Charge and Shape on an Acidic Surface: A Minibinder for a DUF3052 Domain Protein

The target is a DUF3052 domain-containing protein from Actinomycetes, and the sequence used may be one domain of it.
Target sequence: MSQASAAEDPSGIATDHKNDAGTNVVSLGDLLQELGLKPDSLVQEIGVDEDVDDDFRDRLEDLLDEELLDEDVQEVVDAVLVWFRDGDDDLTDALVDALATLDEGGVLWLLTPRSGREGYVAPVEIQDAAPNAGLHVTSSAGVSTHWAATRLMGRKKQ
The binder is a minibinder of 74 residues, built largely from helices.
Starting design: GKEYTEEEFRARLAELERQLAELEAQGAPEAEKRKVRKQIRKVYRDYYVSGPAYYALPPRERRYRKRALRRMMR

Structure prediction before any mutation:
């Protein structure tokens, strides 16, 4: 018998019960789906500093089976992650710069400190800046305890 | 990226660390300090996770080395 007993189905309920209840993180399969990514997606990061979420970065790389590309790389990529804080350069300029390497139909994720942290970026500021870069906010994702993740995509398709 | 000898690596890092310390002593804005830290991170990347020998490694080994570097730079 190559499969488990057909009479038993210890499905997600049992697995959920065995999860670490104190560490509510997205499961490995869910993370790529939430980010709109696939295994082998090429992903570039912009704005990495000592305050970024290294656990998130490590998990993402494991799921992609690829390194996250640094901002000096000049390849066309499927996605760009922008780590941005209020007090950095202008948000619209940061978004425009992030588009330079992004493939048509690629996804841009803006990562900003959550409320109560230094460098917090209010959602209205993101909403206001996005159109000036030719983008609009499409969704958000709960992928980091300390960083809010906002998905941006092109507004007009030619 | 720039290829560094060990001597060049240490010298470049020492200069950037001096610049960062000066900015910290002056109470400079975080954005200004972040620009110097970005240069420091690039020097580390260029020395440890760059060049033909690095890119010849299997992808899993490259990720392991970058992850170790992240922890070292904390």

Every structure and outcome described here is computed by a prediction model; none has been tested at the bench.

The site on the target is strongly acidic. Its helices offer D54, D58, E61 and D62, and its loops add D49, E50, D65, E66, E67, D70, E71, D72, D88 and D89. Two target arginines, R57 and R85, interrupt the negative charge, and I46, G47, V48, L64 and L68 add small or greasy patches. The starting binder answers with basic side chains. On its helix 2, R34, R37, K38, R41, K42 and R45 form salt bridges to target acids, and on its helix 4, R62, R63, K66, R67 and R70 do the same. Y54, on helix 3, hydrogen-bonds to target E67. The starting design is the first baseline.

The first design carries K66E, on helix 4. In the baseline, K66 packs against target E67, forms a salt bridge with it, and hydrogen-bonds to the backbone of L68. Consider K66E, which is predicted to worsen binding. E66 now sits near E67 with the same charge, and binder R45 also loses its salt bridge to D72. Repulsion in place of attraction is the likely reason. The baseline stays as it was.

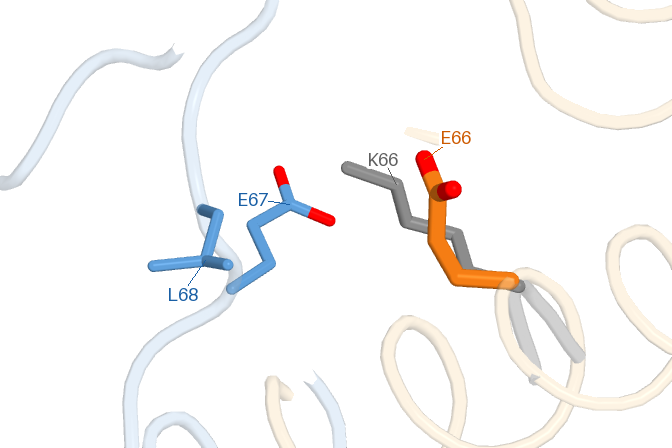
Close-up of K66E, with the old side chain in gray, the new one in orange, and target residues E67 and L68 in blue. These views use one predicted model apiece and draw its polar contacts as dashes; only those that persist from model to model count as bonds in the text.

The next design carries R41I, on helix 2. R41 packs on target V48 and D49, forms a salt bridge with D49, and hydrogen-bonds to the backbone of V48. R41I is likely an improvement, by the model's estimate, and it becomes the baseline. I41 keeps only packing against D49, while binder R74 gains a salt bridge to D54 and K38 loses its packing on E71. The contacts do not readily explain the gain, since an uncharged side chain has replaced one that made a salt bridge.

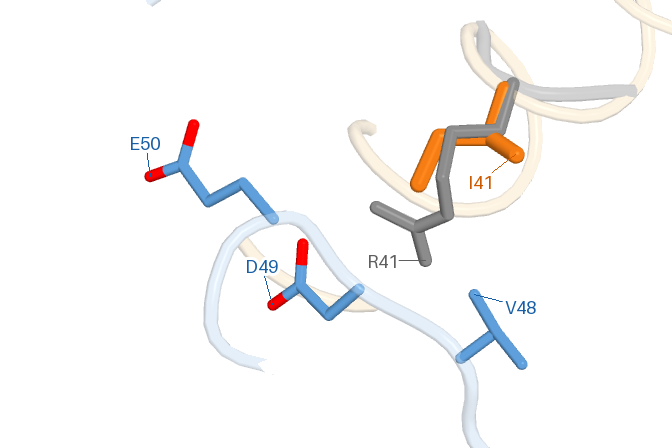
Close-up of R41I, with the old binder laid onto the new pose and target residues V48, D49 and E50 shown.

Two edits on helix 1 come next, L20I and E24L. Neither L20 nor E24 has a steady contact with the target. The binder with this pair is predicted to underperform the baseline by a wide margin, so the baseline stays. The new residues do not touch the target steadily either, so the interface gives no explanation. An effect on the binder's own fold is possible, and the two edits cannot be separated.

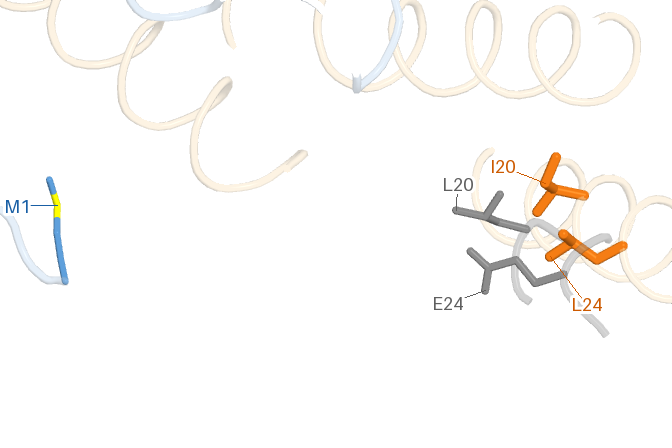
Close-up of L20I and E24L, with target residue M1 drawn.

The following design carries R63E, on helix 4, where R63 forms a salt bridge with target D65 in the current baseline. With R63E, the overall complex is predicted to be much more loosely bound, and the edit is dropped. The model no longer settles on a trustworthy placement for the binder, so no new contacts can be read. Placing a negative charge among target acids probably causes repulsion.

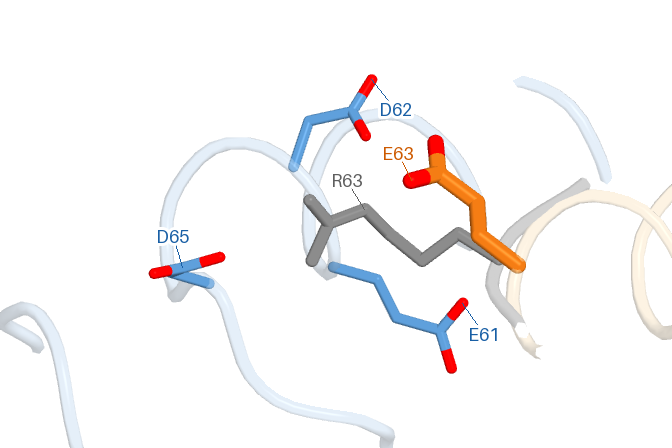
Close-up of R63E, with target residues E61, D62 and D65 drawn.

Position 63 changes again in a design that pairs R63K with E24K on helix 1. R63 still bridges to D65, and E24 still has no steady target contact. Introduced into the binder together, E24K and R63K give a predicted affinity that is improved, and both are carried forward. K63 now forms a salt bridge with target D62 instead of D65, while K24 makes no steady contact. Keeping a positive charge at 63 suits the acidic surroundings, but the pair does not show which edit brings the gain.

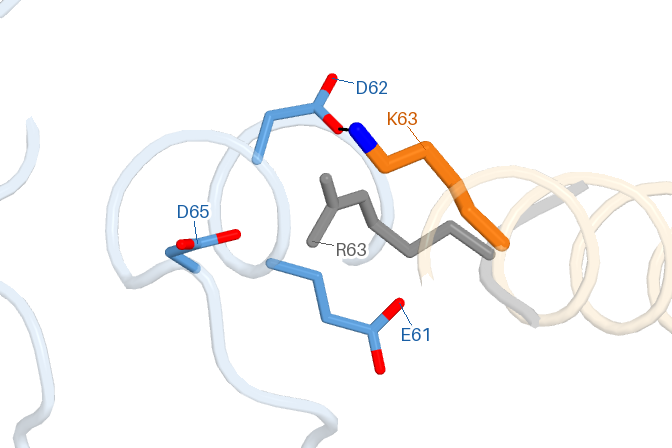
Close-up of R63K, with target residues E61, D62 and D65 drawn.

The next design carries R71D, on helix 4, at a residue with no steady target contact. Consider R71D, which is predicted to leave binding about the same; the baseline is unchanged. D71 does not touch the target either. Contacts shift elsewhere: A31, R34 and R62 of the binder each gain one, while R70 loses its packing on target R57 and its salt bridge to E61. A position away from the interface would be expected to tolerate such a change in charge.

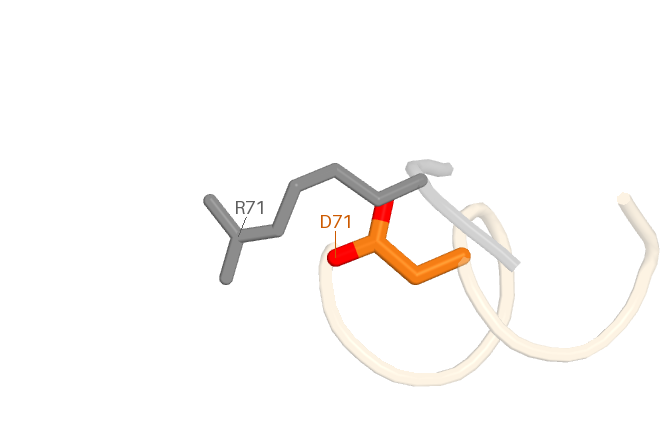
Close-up of R71D, where no target residue is close enough to be drawn.

A double edit follows: I41R, which restores the original arginine, and K66A. I41 packs on target D49, and K66 bridges to E61 and E67 while packing on E67. The pair is likely a severe setback, according to the model, and neither edit is kept. R41 recovers its salt bridge to D49 and its hydrogen bond to the backbone of V48, but A66 has no steady contact, and binder R62 loses its salt bridge to E67. Alanine's lack of charge may be part of the cause, though the edits are not tested apart here.

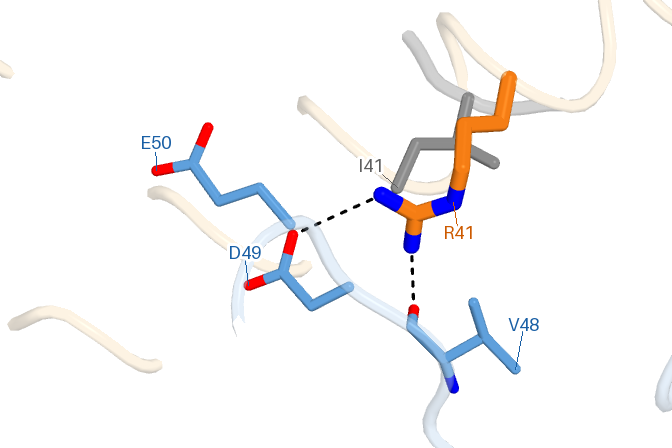
Close-up of I41R, with target residues V48, D49 and E50 drawn.

Next is K38R, on helix 2, where K38 forms a salt bridge with target E71. The binder with K38R is predicted to match the baseline, which stays in place. R38 keeps the bridge to E71 and adds packing on G47. Both side chains are positively charged, which probably explains why so little changes.

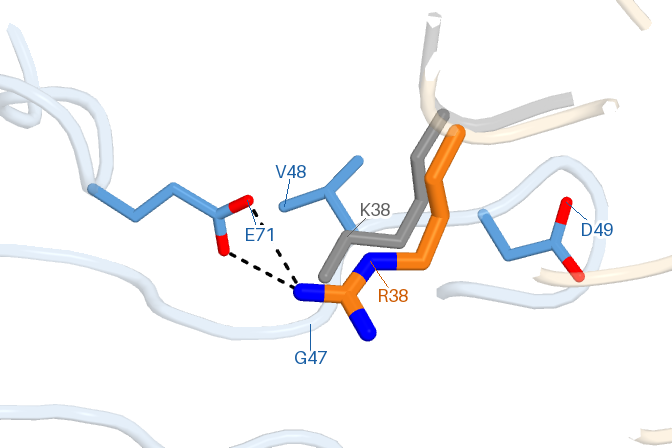
Close-up of K38R, with target residues G47, V48, D49 and E71 drawn.

Another design pairs R62Y with K66R, both on helix 4. R62 bridges to target E67, and K66 bridges to E61 and E67. With both edits, the overall complex is predicted to be far more loosely bound, and the baseline holds. No reliable placement emerges, so the new contacts are unknown. R62Y removes a positive charge facing an acid, a plausible cause, whereas K66R preserves charge; the pair leaves their shares unresolved.

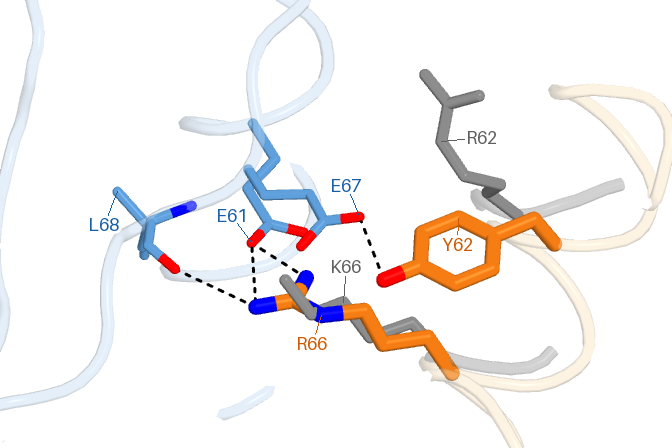
Close-up of K66R and R62Y, with target residues E61, E67 and L68 drawn.

The next design combines K38R and R71D, each already seen alone, with Y64L on helix 4. K38 bridges to E71, while Y64 and R71 have no steady target contact. Introduced together, the three edits give a predicted affinity that is improved, and all three enter the baseline. R38 again bridges to E71 and packs on G47; L64 and D71 stay clear of the target. Binder R62 gains a salt bridge to E66 and packing on E67, while R70 loses contacts with R57 and E61. Since K38R and R71D each changed little alone, the gain may come from Y64L or from the combination, and the contacts do not decide between them.

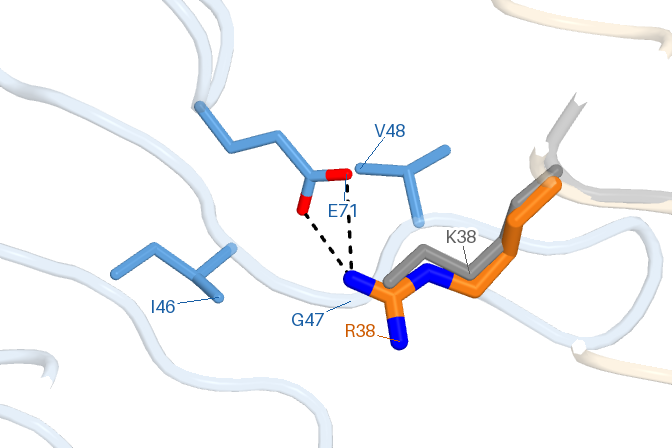
Close-up of K38R, with target residues I46, G47, V48 and E71 drawn.

Two edits follow at contact positions, R34E on helix 2 and Y54W on helix 3. R34 packs on target D49 and R85 and bridges to D49 and D88, while Y54 packs on and hydrogen-bonds to E67. Consider this pair, which is predicted to worsen binding greatly; the baseline stays. The model finds no dependable arrangement, so neither new residue's contacts can be read. A negative charge at 34 would face D49 and D88, a likely source of repulsion, but the part played by Y54W remains unknown.

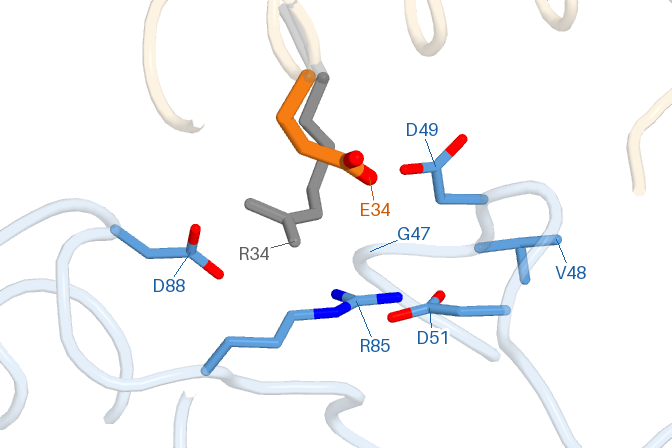
Close-up of R34E, with the variant laid onto the earlier design's pose and target residues G47, V48, D49, D51, R85 and D88 drawn.

Position 38 returns with R38Y. R38 packs on target G47 and bridges to E71. R38Y is likely a setback in the model's view, and R38 remains. Y38 packs on G47 and V48 and hydrogen-bonds to target R85, but the bridge to E71 is gone, and binder I41 loses its packing on D49. The new contacts apparently do not make up for the lost positive charge.

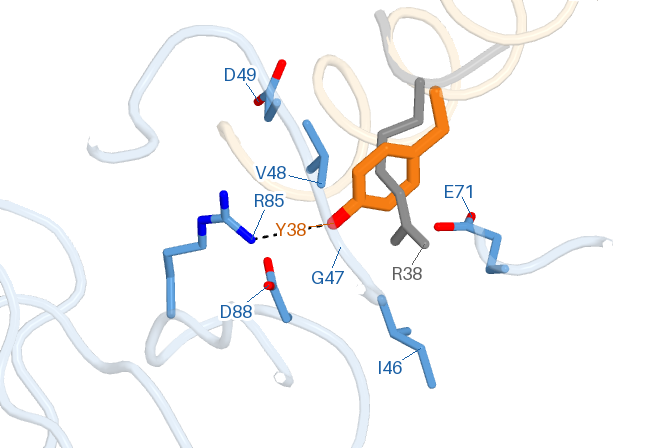
Close-up of R38Y, with target residues I46, G47, V48, D49, E71, R85 and D88 drawn.

The next design holds K35R on helix 2 and Y54D on helix 3. K35 makes only slight contact with target D89, and Y54 packs on and hydrogen-bonds to E67. The binder with both edits is predicted to underperform the baseline badly, and neither is kept. R35 gains a salt bridge to D89, but D54 has no steady contact, and R45 and R62 each lose a salt bridge. An acid near E67 is probably unfavorable, although the edits were not separated.

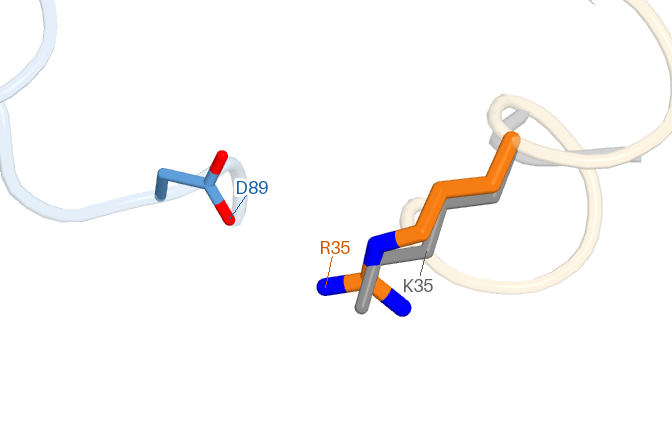
Close-up of K35R, with target residue D89 drawn.

Three edits come together next: A31K and R45F on helix 2, and R67K on helix 4. A31 lightly touches target G87 and D88; R45 packs on D70 and bridges to D70 and D72; R67 packs on D58 and bridges to D58, E61 and D62. With all three, the overall complex is predicted to be much more loosely bound, and the baseline stands. K31 packs on D88, F45 has no steady contact, and K67 has only a faint contact with D58. F45 cannot replace the lost charge, which may contribute, but no single edit can be blamed.

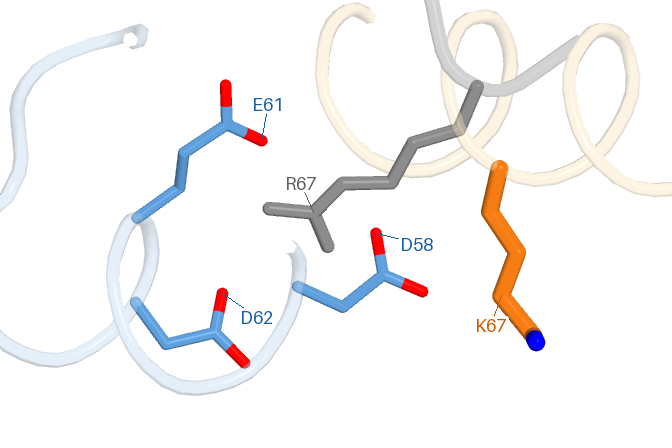
Close-up of R67K, with target residues D58, E61 and D62 drawn.

A further pair is R34K on helix 2 and P59A at helix 4. R34 makes the contacts with D49, R85 and D88 described above, and P59 lightly touches target D65 and E66. Introduced together, they give a predicted affinity that is severely compromised, and the baseline is kept. No credible placement results. Lysine keeps the positive charge, so charge alone does not explain the loss, and the pair leaves its source open.

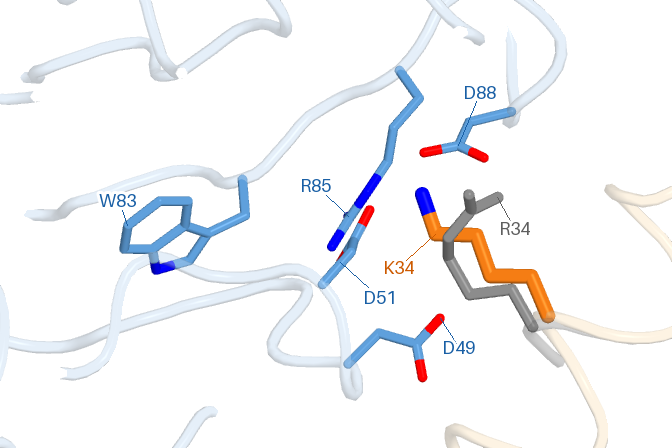
Close-up of R34K, with the variant laid onto the earlier design's pose and target residues D49, D51, W83, R85 and D88 drawn.

The last design carries K66P, on helix 4. K66 bridges to target E61 and E67, packs on E67, and hydrogen-bonds to the backbone of L68. Consider K66P, which is predicted to worsen binding drastically; K66 stays. The model cannot place this binder with confidence. Proline has no positive charge and fits poorly within a helix, and either could be responsible.

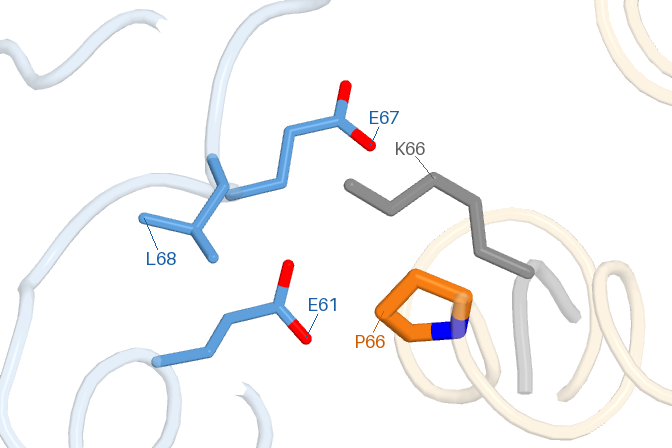
Close-up of K66P, with the variant laid onto the earlier design's pose and target residues E61, E67 and L68 drawn.

The best design overall is therefore the one carrying E24K, K38R, R41I, R63K, Y64L and R71D, predicted to bind far better than the start, with a confidently modelled interface.
Final design: GKEYTEEEFRARLAELERQLAELKAQGAPEAEKRKVRRQIIKVYRDYYVSGPAYYALPPRERKLRKRALRDMMR

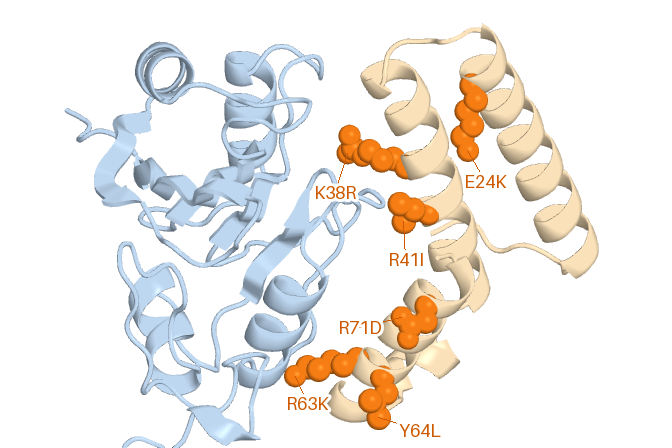
The whole final complex, with the target in pale blue, the binder in pale orange, and side chains that differ from the start as orange spheres.

What the predictions favor for this target is a binder whose helices 2 and 4 present positive charge to its acids. At 66, lysine is the best-supported choice: glutamate and proline each do worse alone, while alanine and arginine were tried only beside other edits. At 63, a positive side chain is favored, since glutamate alone is far worse. At 38, lysine and arginine are nearly interchangeable, and tyrosine is worse. R34, R45, R62 and R67 make salt bridges in the final model and are sensible to keep, but their replacements were tested only in combinations. R37, K42 and R70 also bridge to target acids, though no edit tested them.

Positive charge is not favored everywhere. At 41, isoleucine is predicted to be better than arginine, despite making fewer contacts. Y54 appears worth keeping for its contacts with E67, with the caution that both replacements came with other edits. Position 71, away from the target, accepts either charge.

The main things to avoid are acidic side chains facing the target's acids and proline at position 66. Residues that never touch the target also deserve care: L20I with E24L is predicted to be costly, and Y64L belongs to a combination that helps, though neither result is explained by the contacts.